# Fitting a Minibinder to a Sushi Domain-Containing Protein

An isoleucine on one strand of the target, a Sushi domain-containing protein from Trichonephila, touches two helices of the 85-residue starting binder. All structures and binding outcomes here come from computation, not experiment.

Target: MKFQRKRSIETPIQIEIPVGGLPQPHRHSRQSEPSCTIPSCLTTSELKCTIFPSSVSCCQKCAMGYTLDNTVEVTRTCSKNTNSWSPCNFEECKPYVDCGVTLCHGGSQVCSTPTVTDPVCCSIKCEAFEDNEACEEEVYKCDTNGKWSPSLPFCVTPGSGLQLVARPQGI

Starting binder: SSEYRNTFEIVMHVIENTVEHNPGIPSKAYRQQFKALAQIIEQAKEEGSPEDEELLEEMKERYPKEYKKYKKMMKELKKEEKKKQ

This is the structural model for those sequences.
């Protein structure tokens, strides 16, 4: 006697891919891509995907300061029969805030990559210049409006030259 | 039965990009990838599909590094499952 009962009706398979993608393998292996391939290399968004028997649904969520078509979150669905993503294939989220800094005097800077929850943070240390004394290394945070906290030190100016898009509505 | 193979291939494609001889414990995303594999195999077994053994053998043969990591994670996942009961 065998029973045919679909356990997976209410327990689909879930996968998460963080902002910046997954670590690159040191050793490469090859296989053909399956239907509804989930990208693992997006740098400005995270993915949370659910795999159903006949489809895949992914929630793509942009890192702070990044957007997709005036939103920071989109659901994409692929039918395994068509191997087609709706509303469209995956895209990188685009920046709408320039959280870059440029050294204009002697010093050093190291900036983080933003995540969905954590903004860009830069550790900046200035060397002495003119009437300005050297500063101790401090951490500066850029918010989703492009404002720095605390105010940037004298050895840097805001901006990286990135091409920005419009700020998403409701953010 | 082909549903399990296709789902297995999707998950293995993601895992193949990420499995390393990494000395640190993987992030939450790594654990979810192996949890997904365990669920595929468990669902095939519960539905009486012969693919539970076939997929496990394929992982061991074609993806030996991933299989080692999978076995290690199975202990942790069984612990977590008992805690939730």
């Amino acid at each position: 006697m065998k029973f045919q009962r679909k356990r997976s009706i209410e327990t689909p398979i879930q996968i998460e891919i963080p902002v910046g993608g997954l670590p690159q393998p040191h050793r490469h292996s090859r296989q053909s891509e399956p239907s509804c391939t989930i990208p693992s290399c997006l740098t400005t968004s995270e993915l949370k995907c659910t795999i159903f028997p006949s489809s895949v649904s992914c929630c793509q969520k942009c890192a702070m300061g990044y957007t997709l078509d005036n939103t920071v979150e989109v659901t994409r669905t692929c039918s395994k029969n068509t191997n087609s993503w709706s509303p469209c294939n995956f895209e990188e989220c685009k920046p709408y805030v320039d959280c870059g800094v440029t050294l204009c005097h002697g010093g050093s800077q190291v900036c983080s990559t933003p995540t969905v929850t954590d903004p860009v943070c830069c550790s900046i240390k200035c060397e002495a210049f003119e009437d300005n004394e050297a500063c101790e290394e401090e951490v500066y945070k850029c918010d989703t409006n492009g404002k720095w906290s605390p105010s940037l030190p004298f050895c840097v100016t805001p901006g990286s030259g990135l091409q920005l898009v419009a700020r998403p509505q409701g953010i | 039965s082909s549903e399990y193979r296709n789902t297995f291939e999707i998950v293995m494609h993601v895992i193949e990009n990420t499995v390393e001889h990494n000395p640190g414990i993987p992030s939450k995303a790594y654990r979810q990838q192996f949890k997904a594999l365990a669920q595929i195999i468990e669902q095939a077994k519960e539905e009486g599909s012969p693919e539970d053994e076939e997929l496990l053998e394929e992982m061991k043969e074609r993806y030996p590094k991933e299989y080692k990591k999978y076995k290690k994670m199975m202990k942790e996942l069984k612990k977590e499952e008992k805690k939730k009961q």

Each step changes the baseline, the best design so far. Residues belong to the binder unless marked as the target's.

## Step 1: I10L and H13K

Problem: In helix 1, I10 rests against target P34, I38 and I51, and H13 against target E33, P34 and T37. What's the predicted binding verdict on I10L and H13K?

Solution: Indifferent: no real change, so the baseline stays. L10 loses target I38, and K13 keeps only target P34. New contacts from V14 to target I17 and N17 to target L22 may compensate.

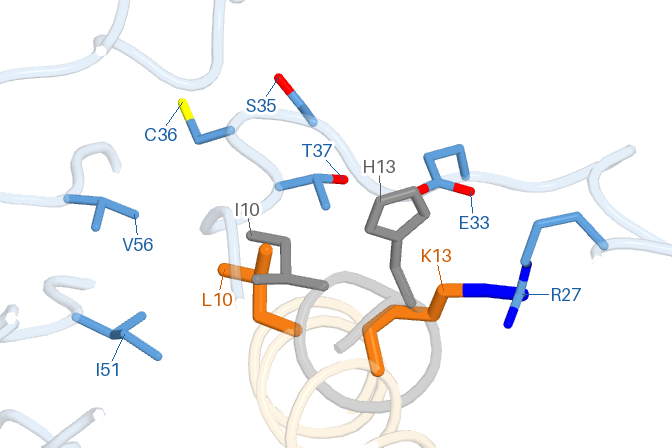
I10L and H13K near target E33, T37 and I51, with old side chains gray, new ones orange and target residues blue. Each close-up shows one of several predicted models, with close polar atoms joined by dashes; some don't hold up in repeat predictions, and the text doesn't count them.

## Step 2: T18Q and Q32N

Problem: Loop residue T18 touches target L22, and Q32 in helix 2 touches target E16. Any predicted binding penalty from T18Q and Q32N?

Solution: None; it's a bonus, and both changes enter the baseline. Q18 meets target S40, N32 only grazes target E16, and V14 gains target I17. Glutamine's longer polar side chain may suit the serine, though neither change is tested alone.

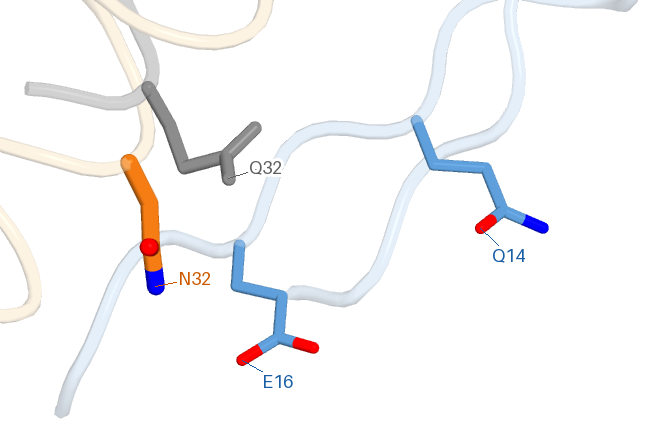
Q32N beside target Q14 and E16.

## Step 3: E16V and R62N

Problem: E16 in helix 1 forms a salt bridge with target R30, which also lies near R62 in helix 3. After E16V and R62N, is the binder predicted to bind more or less avidly?

Solution: More avidly, it seems, and both changes are kept. Neither new residue holds a lasting contact, but V11 regains target I15. Relieving repulsion between the arginines may outweigh the lost salt bridge.

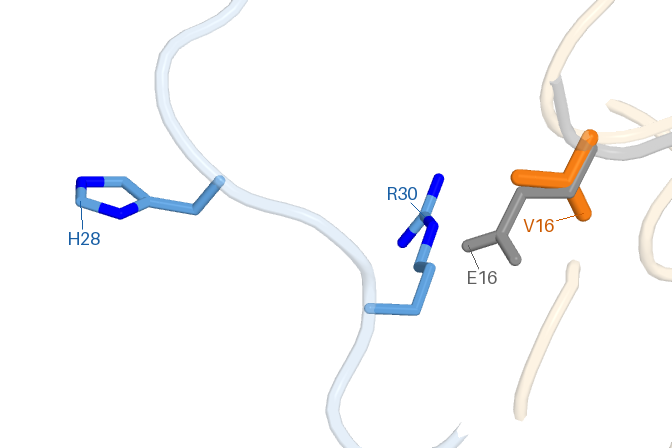
E16V beside target H28 and R30.

## Step 4: H21N and Q39A

Problem: Loop residue H21 lies against target P23, Q24 and C41 and hydrogen-bonds with that glutamine. Q39 in helix 2 skims target I13. What's the modelled verdict on H21N and Q39A?

Solution: Unfavorable: weaker binding, and the baseline stands. N21 merely brushes target Q24, P25 and H26, while A39 still skims the isoleucine. Losing the histidine's ring and hydrogen bonds is the likelier cause.

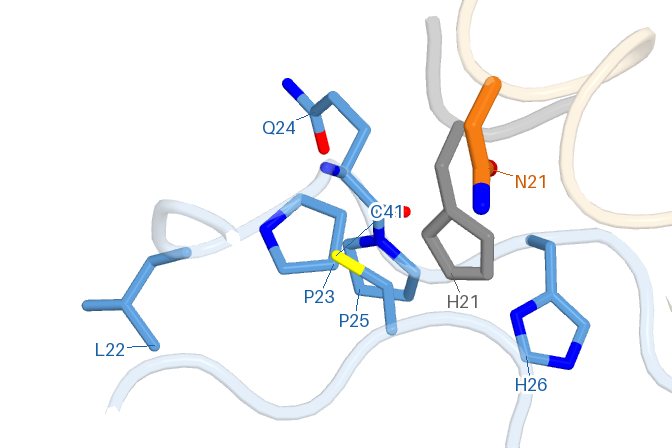
H21N near target P23, Q24 and C41.

## Step 5: H21A and Q39M

Problem: H21 again starts against target P23, Q24 and C41, with Q39 just reaching target I13. Any computed binding penalty from H21A and Q39M?

Solution: Yes, a penalty, so neither is kept. A21 touches only target P25, and E3 loses target I9. M39 gains nonpolar contact with target T11 and I13, apparently too little to replace the histidine's hold.

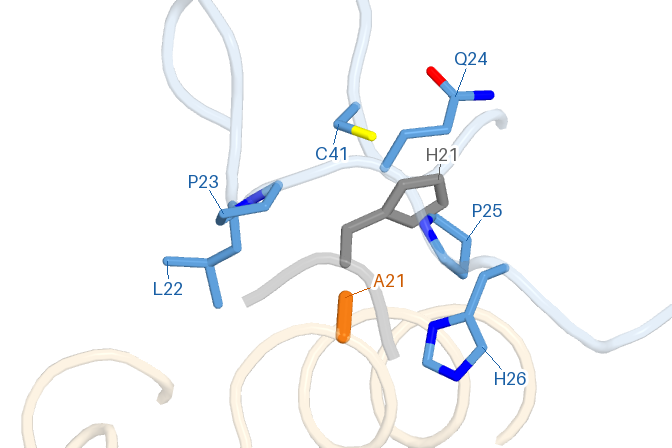
H21A near target Q24, P25 and C41.

## Step 6: Y4I and V14R

Problem: In helix 1, Y4 covers target I9, and V14 nestles among target I17, I38 and S40. After Y4I and V14R, is binding expected to be more or less avid?

Solution: Far less avid, it seems; the baseline stays. The binder cannot be placed reliably, so its new contacts are unknown. A long, charged arginine probably fits poorly among isoleucines, though losing the tyrosine may also matter.

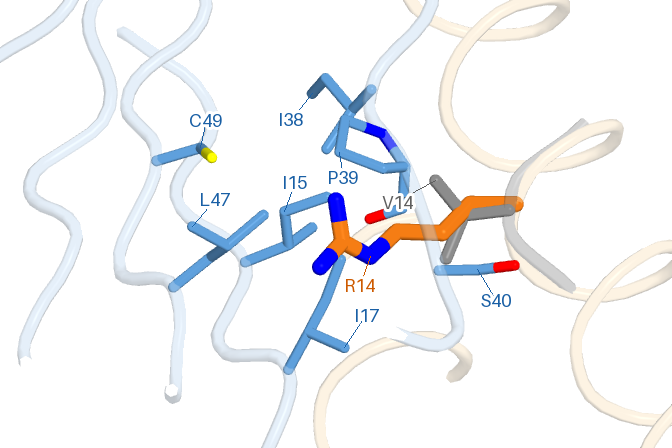
V14R laid onto the earlier design's pose, near target I17, I38 and S40.

## Step 7: E20R and H21S

Problem: In the loop, E20 forms a salt bridge with target R30, while H21 holds target P23, Q24 and C41. What's the predicted verdict on E20R and H21S?

Solution: Unfavorable: much weaker binding, and both are dropped. R20 only grazes target Q31, and S21 target Q24. Reversing the charge near a target arginine plausibly compounds the loss of histidine.

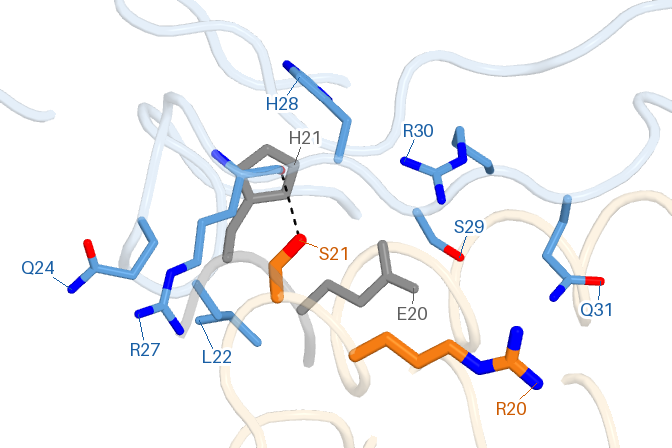
E20R and H21S near target Q24, R30 and Q31.

## Step 8: I10V and E47K

Problem: I10 touches target P34, I38 and I51, and E47 in helix 2 lies against target R7. Any modelled binding penalty from I10V and E47K?

Solution: Yes, a penalty; the baseline holds. V10 keeps the same partners, but K47 makes no lasting contact, and E3 and Y4 lose target I9. Lysine may be unwelcome beside this positively charged stretch.

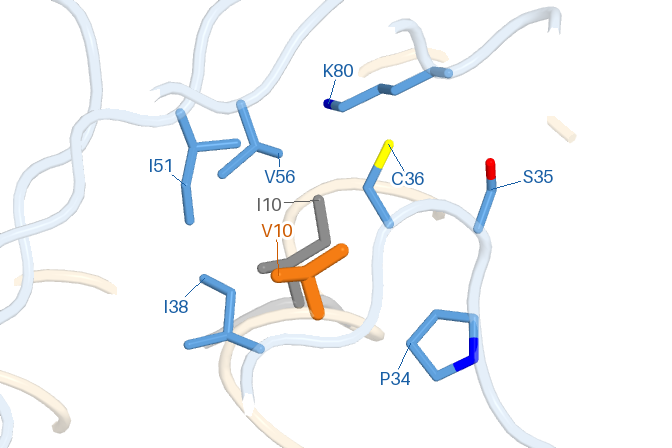
I10V among target P34, I38 and I51.

## Step 9: V16P and P23E

Problem: Neither V16 in helix 1 nor P23 in the loop consistently touches the target. After V16P and P23E, is predicted binding more or less avid?

Solution: Much less avid, it seems, so neither is kept. No trustworthy binding arrangement emerges. Proline lacks the backbone NH that a helix uses for hydrogen bonding, so P16 may distort helix 1, while removing P23 may loosen the loop.

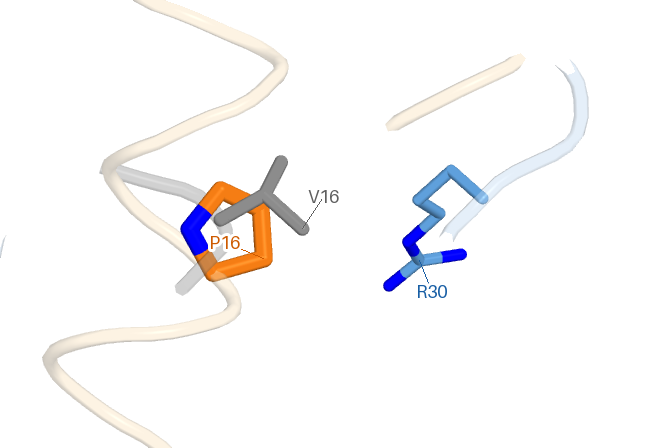
V16P laid onto the earlier design's pose, near target R30.

## Step 10: N17Q and I25Y

Problem: N17 in helix 1 brushes target S40, and loop residue I25 has no regular partner. What's the computed verdict on N17Q and I25Y?

Solution: Favorable: stronger binding, and both join the baseline. Y25 settles against target P18 and G21, while the backbones of Q17 and V16 hydrogen-bond to target Q24, with which H21 loses its packing. Aromatic rings pair well with proline, so tyrosine and the new backbone bonds may share the credit.

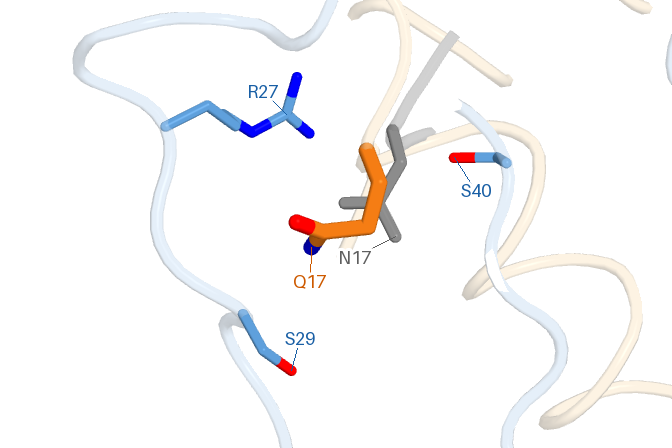
N17Q near target R27, S29 and S40.

## Step 11: R5Q and E47D

Problem: R5 in helix 1 makes no lasting contact, while E47 now touches target K6 and S8. Any predicted binding penalty from R5Q and E47D?

Solution: Yes, a penalty; the baseline stays. Q5 remains unengaged, D47 retains only target K6, and V16 loses its hydrogen bond to target Q24. Aspartate preserves the charge but may be too short.

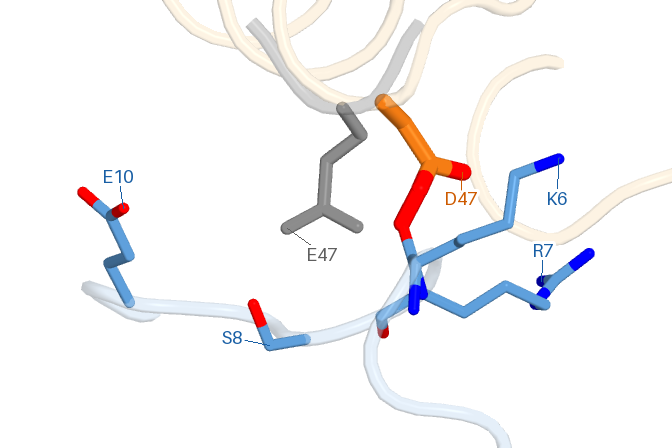
E47D near target K6, R7 and S8.

## Step 12: T7V and S49D

Problem: T7 in helix 1 sits against target I9, I13 and I51, and loop residue S49 has no steady partner. After T7V and S49D, is modelled binding more or less avid?

Solution: Far less avid, it seems, and both are dropped. V7 trades target I9 for P53, and D49 stays unengaged. Hydrogen bonds from N6 to target K80 and V16 to target Q24 disappear. Threonine's hydroxyl may matter, but the contacts don't fully explain so large a decline.

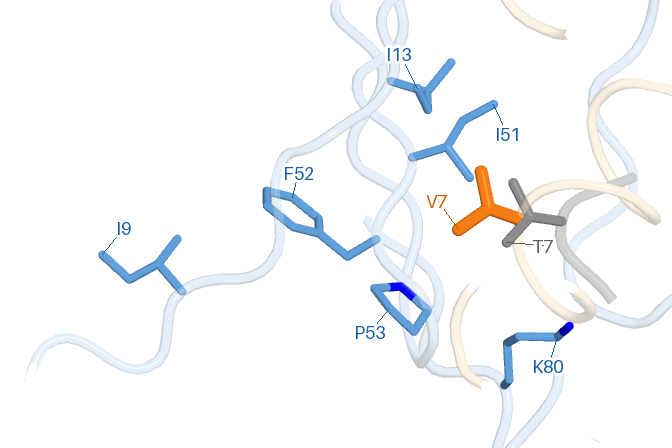
T7V among target I9, I13, I51 and P53.

## Step 13: H13N and E47D

Problem: H13 touches target P34 and T37, and E47 touches target K6 and S8. What's the expected binding verdict on H13N and E47D?

Solution: Unfavorable: weaker binding, so the baseline holds. N13 keeps only target P34, and V16 loses target Q24 and R27. D47 now lies near target E10, suggesting repulsion between the acids, although either change could contribute.

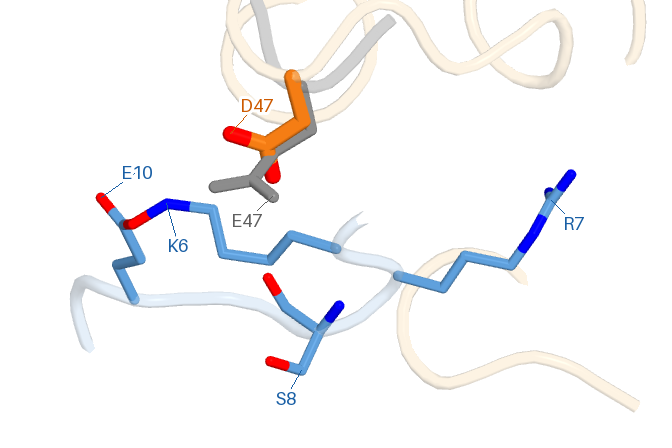
E47D near target K6, S8 and E10.

## Step 14: Q17M and A29E

Problem: Q17 shares a backbone hydrogen bond with target Q24, and A29 in helix 2 touches target P18. Any computed binding penalty from Q17M and A29E?

Solution: Yes, a large one; neither is kept. The binder's position becomes too uncertain to read contacts. Glutamate may crowd the proline with a charged group, or methionine may unsettle the end of helix 1.

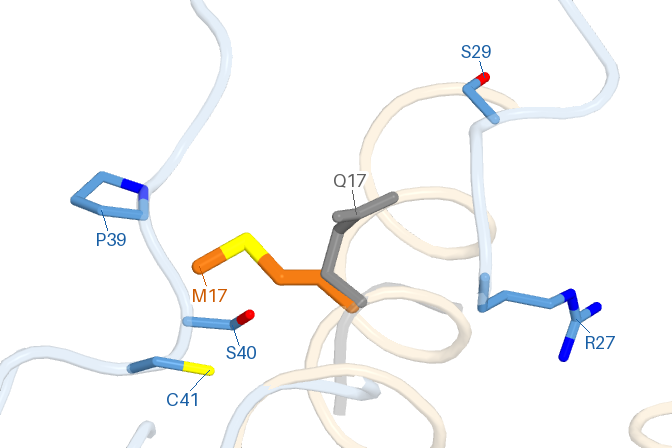
Q17M laid onto the earlier design's pose, near target R27, S29 and S40.

## Step 15: T7D and Q43M

Problem: T7 touches target I9, I13 and I51, and Q43 in helix 2 hydrogen-bonds to the backbone of target T11. After T7D and Q43M, is predicted binding more or less avid?

Solution: Apparently neither; binding looks unchanged, and the baseline stays. D7 keeps target I51 and forms a salt bridge with target K80, which loses its hydrogen bond to N6. M43 gives up its hydrogen bond for contact with target I13. These trades may cancel.

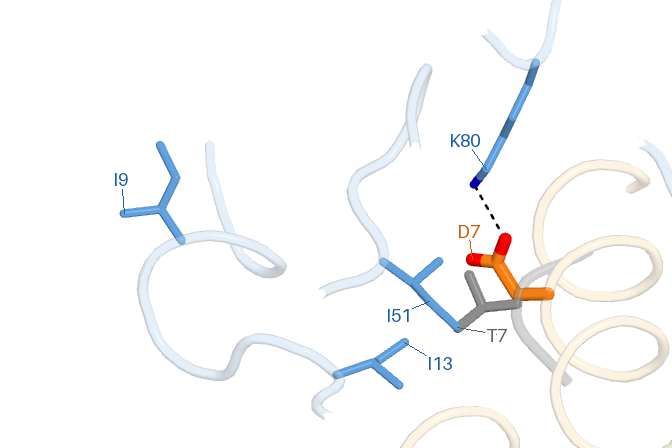
T7D near target I51 and K80.

## What the target wants

The best design comes from step 10 and carries E16V, N17Q, T18Q, I25Y, Q32N and R62N. It is predicted to bind far better than the starting binder, with a confidently modelled interface.

Final binder: SSEYRNTFEIVMHVIVQQVEHNPGYPSKAYRNQFKALAQIIEQAKEEGSPEDEELLEEMKENYPKEYKKYKKMMKELKKEEKKKQ

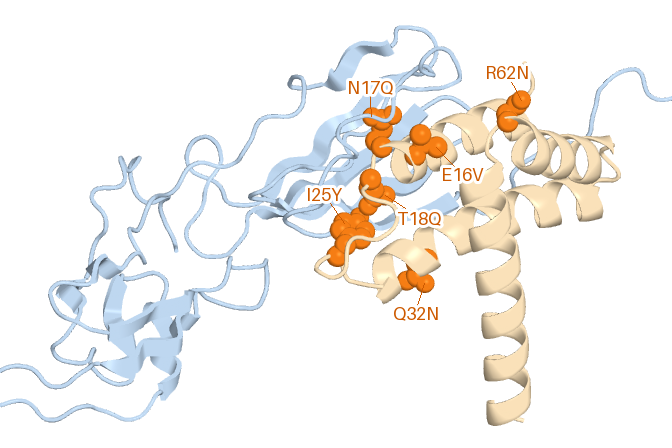
The final complex, with the target pale blue, the binder pale orange and changed side chains as orange spheres.

Because changes come in pairs, preferences at single positions remain inferences. The predictions favor nonpolar side chains at I10, V11, V14 and I40 against the target's isoleucines, with a small polar residue at position 7. Y4 covers target I9, while aromatic Y25 and small A29 meet target P18.

Polar contacts complete the interface: the backbone of positions 16 to 19 bonds to target Q24 and L22, N6 bonds to target K80, and E66 pairs with target R27. The predictions also favor keeping glutamate at 47 and histidine at 21, although that histidine's contacts fade in the final model.

They argue against positive charge at 20 or 62 near target R30, bulky charged residues at 14 or 29, valine at 7 and proline within helix 1.